Researcher: The binder covers a patch of strands and loops on a CheW-like domain-containing protein from Gemmatimonadota. What is that surface like?

The target sequence: MSDARVVRLLVFRVGQLVCAAEADRVREILPRLAPTRIPGAPPVVAGLMNVRGTLVTVVEGWRALRQPPPPAEAGEGAGGSGTTVLLEVDGGKKVLGFTVDEVVDLLSVGGEALERRQALPGIDPTLVRAVGRRAGQLFVVLDTDALLTPILSS

The starting minibinder, of 74 residues: NELIKRIFILEFIPDSEEQILPSVDDLKDLISDFPGLTYHITFKSKDEKELKEAEKEFEEEFKDYDVKLKFELQ

This is the structural model for those sequences.
């Protein structure tokens, strides 16, 4: 049996949207930590993190995907609930942090199990690479380059 | 080109994890991603040799940038 057609996906939730990114794009998964604010950056940019010498710009996932903010962070505080996923973009030339409400699963699926170019309510179709199902629930495989590259202009 | 140029104050200090000073390229990428700021960057370390090498390299590499560098031995 050939495994050349297997796609590994990190499935996560941002607001009401269940999404996935190709696991090959995921560098690391970290607890959500408060980044250093970058003056004048757009609200979708949460700030800057130093991850063991690598400077990582952190994107607020709920803002990028136009989702409701996460449930009240227990009286406000650095490092509320949630997770920051470090994603490679631009062919691996950049690593960005992307905040999600929850990491749901790590799946291996046959590529033929994914349906391309489906419109789903609540998400810009240009950000959708494919749609899949997990236990009867639909999830969106995000085009992470399309989503994240415009935020950094380059 | 903003009408008001904001100052981004950055401080890199050792912590309980292996703390490595960011590279010249990391800082140039940051500045490229967020232009129009004045960067005030302080590098702190207990390793005097590391600081002197960083000072020499960074001052040369950033002399034409809107960056103020400070190197502090802890």
């Amino acid at each position: 049996m050939s495994d050349a057609r297997v796609v590994r996906l990190l499935v996560f939730r941002v607001g009401q949207l269940v999404c996935a990114a190709e696991a090959d794009r995921v560098r690391e998964i970290l607890p959500r930590l408060a980044p250093t604010r970058i003056p004048g950056a757009p609200p979708v940019v949460a700030g800057l993190m130093n991850v063991r010498g690598t400077l990582v710009t952190v994107v607020e996932g709920w803002r990028a995907l136009r989702q409701p903010p996460p449930p009240a962070e227990a009286g406000e505080g650095a490092g509320g609930s949630g997770t920051t996923v470090l994603l490679e973009v631009d062919g691996g030339k950049k690593v960005l942090g992307f905040t999600v409400d929850e990491v749901v699963d790590l799946l291996s699926v046959g590529g033929e199990a994914l349906e391309r170019r489906q419109a789903l309510p609540g998400i810009d179709p240009t950000l959708v690479r494919a749609v899949g199902r997990r236990a009867g629930q639909l999830f969106v495989v995000l085009d992470t380059d399309a989503l994240l590259t415009p935020i950094l202009s380059s | 080109n903003e009408l008001i140029k904001r100052i981004f104050i950055l401080e890199f200090i050792p912590d309980s994890e292996e703390q490595i000073l960011p590279s010249v390229d990391d800082l140039k990428d940051l500045i490229s991603d967020f232009p129009g700021l004045t960067y005030h960057i302080t590098f702190k370390s207990k390793d005097e040799k590391e600081l002197k090498e960083a000072e020499k390299e960074f001052e040369e590499e950033f002399k034409d940038y809107d960056v103020k560098l400070k190197f502090e031995l802890q």

Modeller: It is largely hydrophobic. Binder Phe8, Leu30, Phe34 and Leu37 cover the area around target Ile38, Pro39 and Leu48, while binder Phe12, Pro22 and Asp26 meet target Leu55. Binder Asp33 forms a salt bridge with target Lys94. Structures and outcomes alike are computed, not measured, with each effect reflecting a prediction model's assessment of the interface.

Researcher: I only have budget for variants that improve binding. Does F8R with Q19K qualify?

Modeller: It doesn't; predicted binding falls sharply. Binder Phe8 rests against target Arg37, Ile38, Pro39 and Leu48, whereas Gln19 only grazes target Asn50. The variant has no reliable placement, possibly because a charge enters a hydrophobic site.

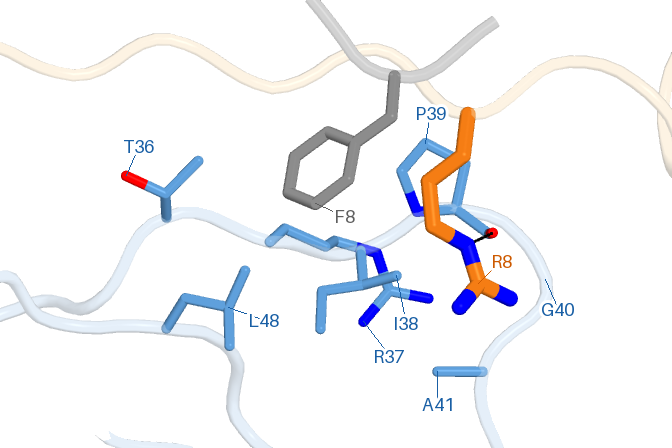
F8R beside target Ile38, Pro39 and Leu48, with the old side chain gray, the new one orange and target residues blue. Throughout, dashed lines are the polar contacts of just the one model drawn; some don't hold up in repeat predictions, and the text doesn't count them.

Researcher: Is the F8L, L27V, D29K variant a poorer binder than the parent sequence?

Modeller: Yes, far poorer in prediction, with an uncertain pose. Binder Leu27 and Asp29 hardly reach the target, so I suspect the lost Phe8 ring, though this trial doesn't isolate it.

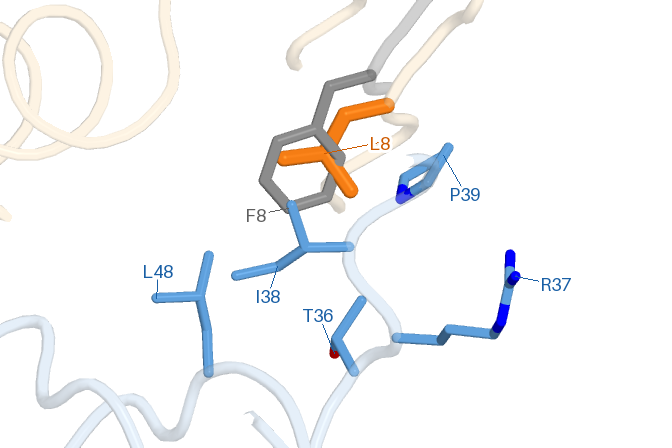
F8L beside target Ile38, Pro39 and Leu48.

Researcher: What's the verdict on F8I alone?

Modeller: Unfavourable, with much weaker predicted binding and no dependable pose. Isoleucine is hydrophobic too, so the site around target Pro39 seems to need phenylalanine's size and flat shape.

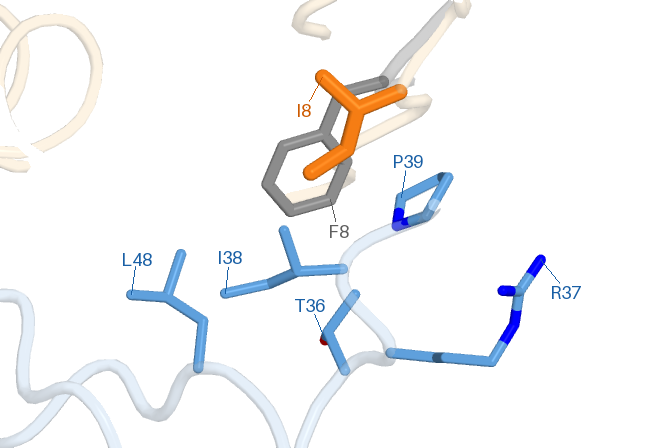
F8I beside target Arg37, Pro39 and Leu48.

Researcher: What's the binding outcome of D26S?

Modeller: A predicted improvement, so it joins the parent sequence. Aspartate in this helix position simply leans on target Leu55; serine also touches target Thr54 and hydrogen-bonds to the Leu55 backbone. Binder Ile20 now meets target Gly53, and binder Ser23 bonds to it backbone to backbone, although binder Phe34 leaves target Ala41 and Val45. A small, neutral side chain plausibly allows a closer approach.

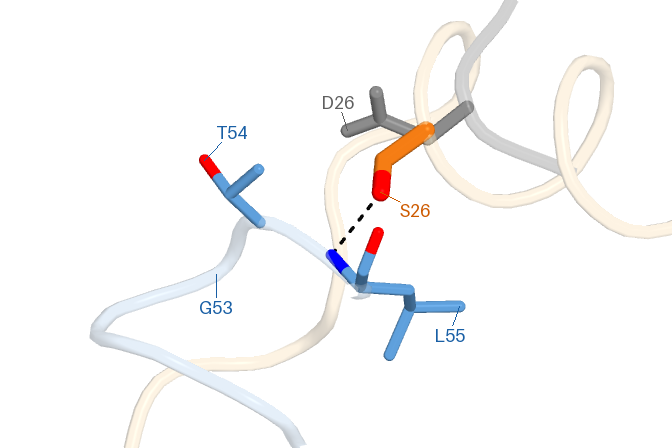
D26S beside target Gly53, Thr54 and Leu55.

Researcher: True or false: I13V with S16N would favor binding.

Modeller: True, as modelled, and both carry forward. Neither strand position touches the target steadily, before or after. Binder Ser26 gains a hydrogen bond to the target Gly53 backbone, but the contacts don't reveal how the mutations help.

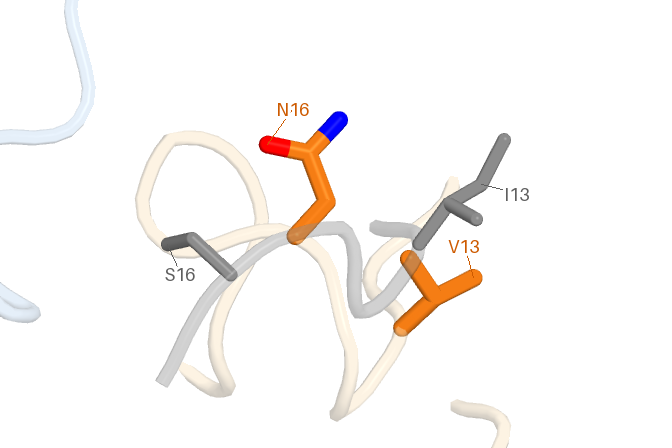
I13V and S16N, with no target residue close enough to draw.

Researcher: Evaluate R6V with D33T against the parent sequence.

Modeller: The pair is predicted to underperform it. Binder Val6 keeps arginine's contact with target Pro39 but loses Gly40, and binder Thr33 gives up the salt bridge to target Lys94. Losing that charge pair may be responsible.

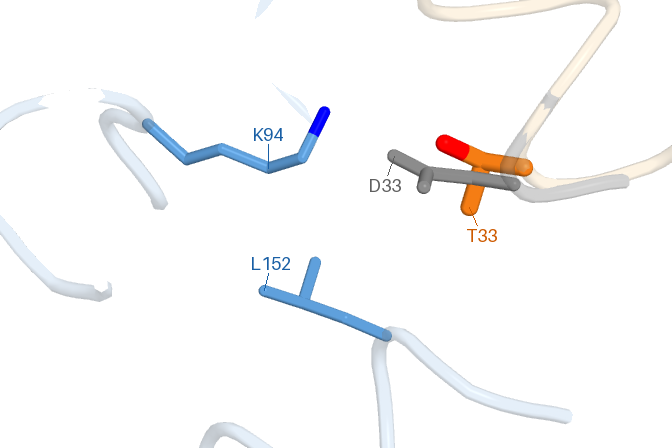
D33T beside target Lys94 and Leu152.

Researcher: Do P22A, L30D and L37N together earn a place in my budget?

Modeller: They don't; expected binding drops steeply, and the pose is unresolved. The original side chains cover target Leu55, Leu48 and Pro39 respectively. Smaller or polar replacements probably suit those oily partners poorly.

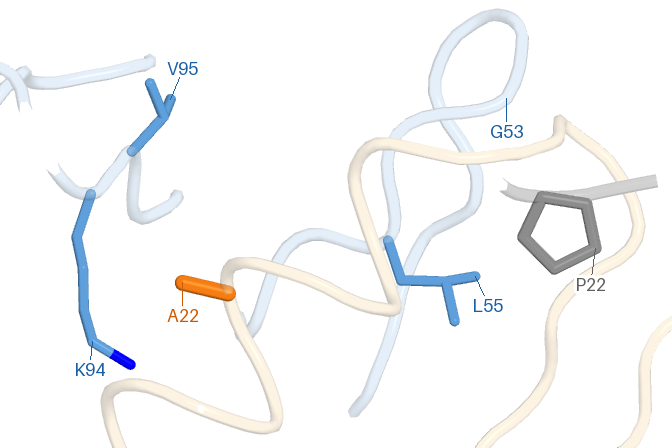
P22A laid onto the earlier design's pose, near target Gly53, Leu55 and Lys94.

Researcher: Does I7F with F34L make a poorer binder?

Modeller: Yes, a much poorer one in the model, without a trustworthy pose. Binder Ile7 only brushes target Pro39, while Phe34 lies against target Ile38, Ala41 and Thr57. Leucine may underfill that space, though either mutation could contribute.

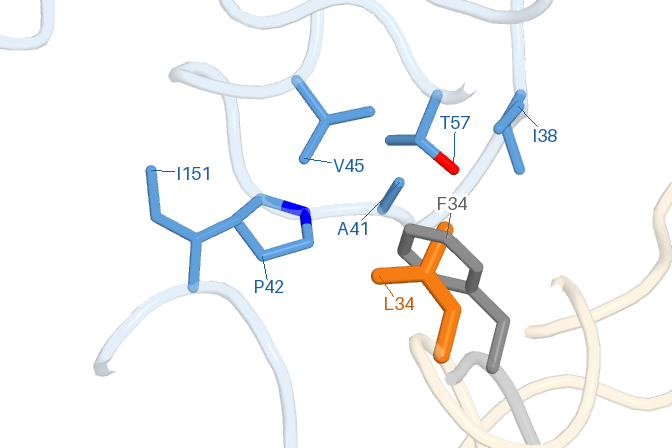
F34L beside target Ile38, Ala41 and Thr57.

Researcher: What's the verdict on E18Q, S26N and L37F?

Modeller: Strongly unfavourable for predicted binding, leaving the new contacts unknown. Binder Glu18 is peripheral, but Ser26 bonds to the target backbone and Leu37 sits on target Pro39. Larger side chains might crowd either spot.

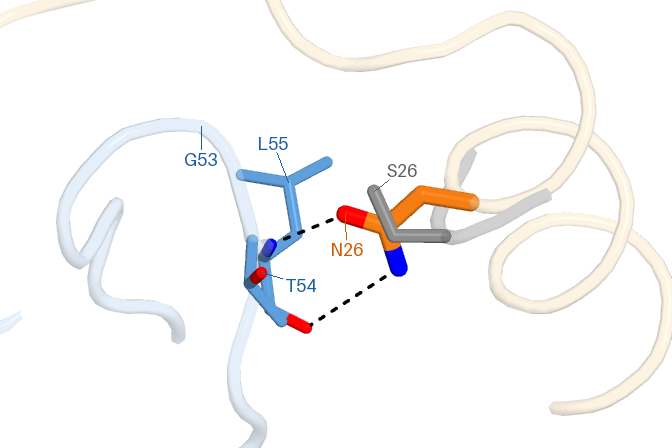
S26N beside target Gly53, Thr54 and Leu55.

Researcher: What's the outcome of F8Y with D33Q?

Modeller: A large reduction in computed binding. Binder Tyr8 retains phenylalanine's contacts and adds a hydrogen bond to the target Arg37 backbone. However, binder Gln33 loses the bridge to target Lys94, and binder Ser26 its bond to target Gly53. Burying a hydroxyl costs hydration, which the added bond may not repay.

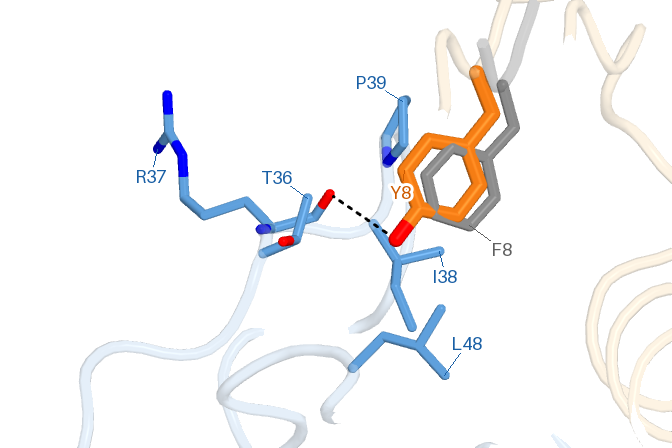
F8Y beside target Arg37, Pro39 and Leu48.

Researcher: True or false: G36N would favor binding.

Modeller: False; predicted binding is essentially unaffected, so glycine stays. Neither residue in this binder loop position holds a steady target contact.

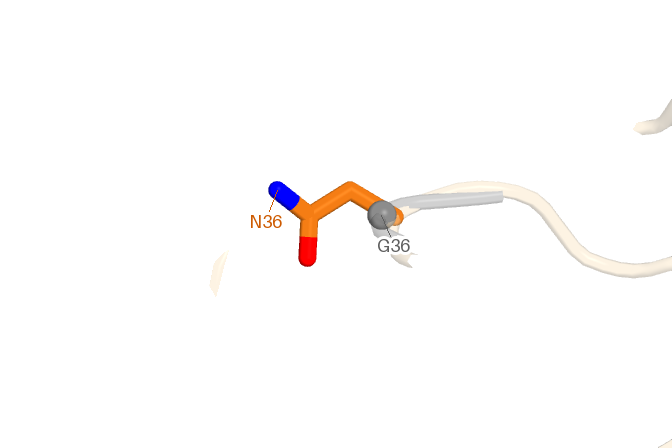
G36N, with no target residue close enough to draw.

Researcher: How do K5D, Q19A and L37I together compare with the parent sequence?

Modeller: They are expected to underperform it badly. Binder position 5 stays clear of the target, Ala19 loses a faint touch on target Asn50, and Ile37 meets target Pro39 as leucine does. These contacts don't explain so large a drop.

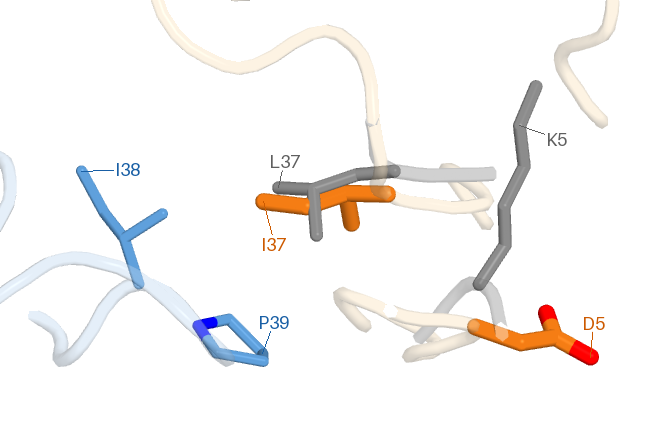
L37I and K5D, with target Ile38 and Pro39.

Researcher: Does N1P qualify for my budget?

Modeller: It doesn't; modelled binding is flat, and the parent sequence stands. The binder's first residue has no lasting target contact either way.

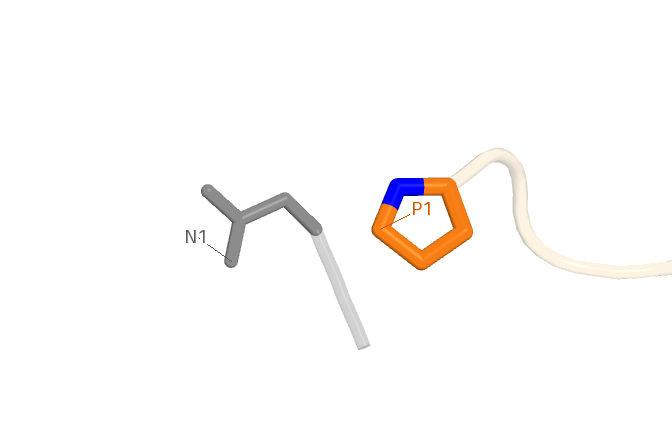
N1P, with the old binder laid onto the new pose and no target residue close enough to draw.

Researcher: Is the R6P, P14K, I20T variant a poorer binder?

Modeller: No, it is predicted to bind better, and becomes the parent sequence. Binder Pro6 gives up most of arginine's contact, and position 14 remains off the interface. Binder Thr20 keeps the backbone hydrogen bond to target Asn50 and contact with Arg52, but leaves Gly53, to which binder Ser26 also loses its bond. Meanwhile binder Phe12 gains target Asn50, and binder Leu30 gains target Leu55. This repacking may explain the gain, but no single mutation can take credit.

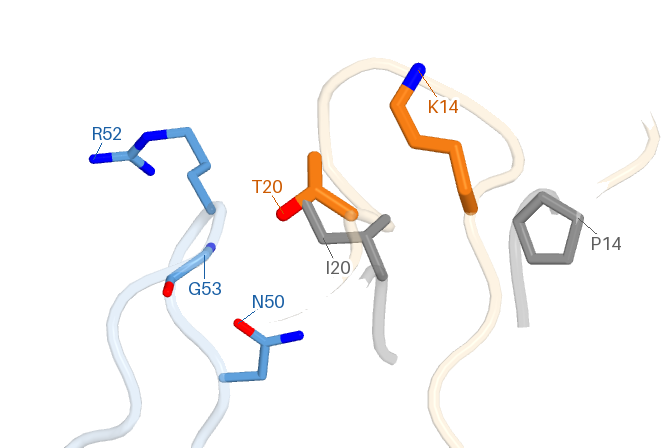
I20T and P14K, with target Asn50, Arg52 and Gly53.

Researcher: What's the verdict on I7G, F8Y and E17L?

Modeller: Unfavourable, with far weaker computed binding. Binder Tyr8 again adds a bond to the target Arg37 backbone, position 7 still skims target Pro39, and Leu17 loses a marginal contact with target Arg52. The hydroxyl may be unwelcome, or glycine may loosen the strand; the contacts don't settle it.

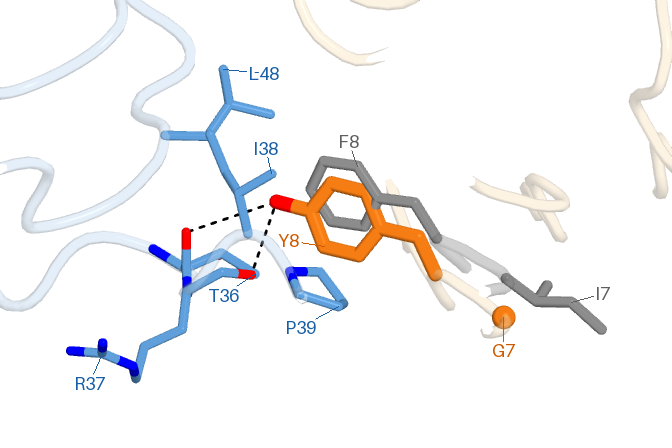
F8Y and I7G, with target Arg37, Pro39 and Leu48.

Researcher: What's the binding outcome of F12E?

Modeller: A predicted reduction. Binder Phe12 lies against target Asn50 and Leu55; glutamate hydrogen-bonds to the former but abandons the latter. Binder Phe8 also loses target Arg37. Hydrophobic cover seems worth more here than a polar bond.

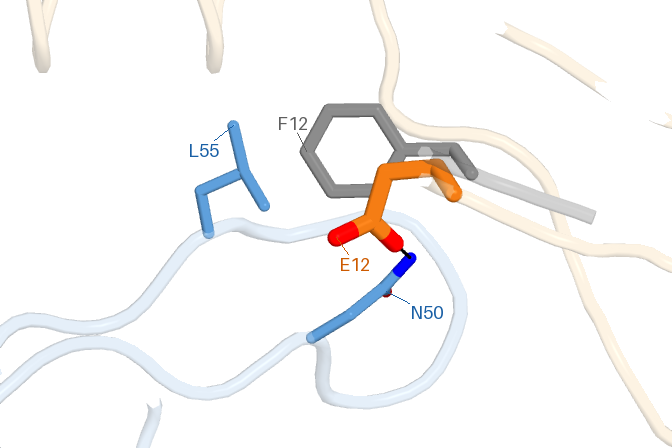
F12E beside target Asn50 and Leu55.

Researcher: True or false: F8I, L21F and L30H together would favor binding.

Modeller: False; they are predicted to disfavor it heavily, with no credible pose. F8I is already damaging alone in an earlier parent sequence. Binder Leu21 makes little contact, but Leu30 covers target Leu48 and Leu55, where histidine may be too polar.

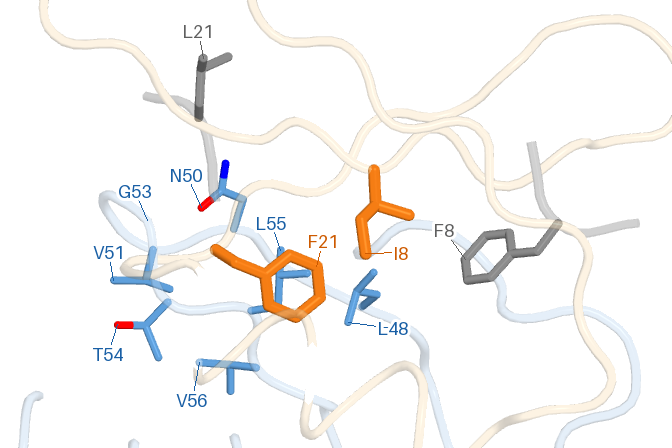
F8I and L21F laid onto the earlier design's pose, with target Leu48, Asn50 and Leu55.

Researcher: Evaluate the combination of L27V, F34L and L37R.

Modeller: It is predicted to fall far below the parent sequence and cannot be placed reliably. Binder Leu27 normally meets target Leu55, Phe34 meets target Ile38 and Thr57, and Leu37 meets target Pro39. Shrinking or charging these side chains plausibly disrupts the hydrophobic face.

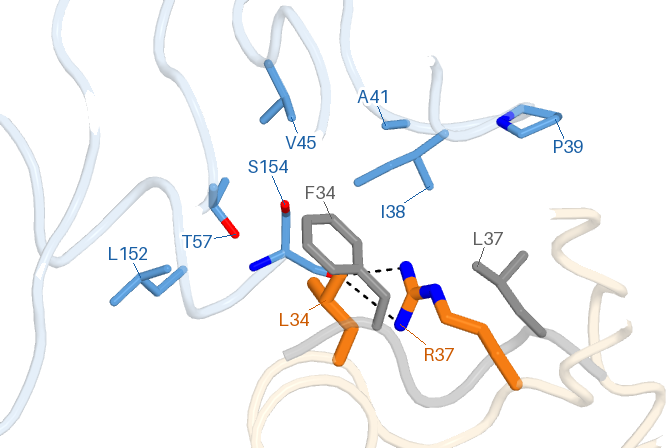
F34L and L37R, with target Ile38, Pro39 and Thr57.

Researcher: Which design is best overall?

Modeller: The one carrying R6P, I13V, P14K, S16N, I20T and D26S. It has a confidently modelled interface and is predicted to bind far better than the start.

Its sequence: NELIKPIFILEFVKDNEEQTLPSVDSLKDLISDFPGLTYHITFKSKDEKELKEAEKEFEEEFKDYDVKLKFELQ

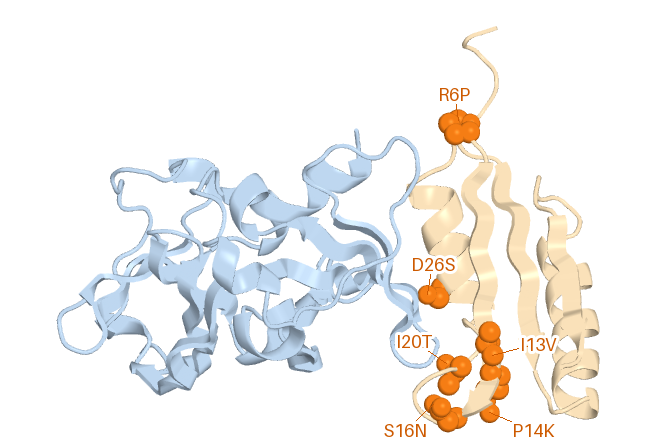
The final complex, with the target pale blue, the binder pale orange and side chains that differ from the start as orange spheres.

Researcher: What does this target want from a binder?

Modeller: The predictions favor a hydrophobic face with polar contacts at its edges. The clearest preference is binder Phe8, against target Thr36 through Pro39 and Leu48. Binder Phe12, Pro22, Leu27 and Leu30 surround target Leu55, and binder Leu10 adds cover on target Leu48. Binder Phe34 and Leu37 cover target Ile38 and Pro39, though evidence for keeping them comes from combined mutations.

At the edges, they favor a small serine at binder position 26 bonding to the target Leu55 backbone, backbone bonds from binder Thr20 and Ser23 to target Asn50 and Gly53, and probably an acidic residue at binder position 33 facing target Lys94. They argue against replacing binder Phe8, shrinking or charging the hydrophobic face, or trading its packing for an extra hydrogen bond.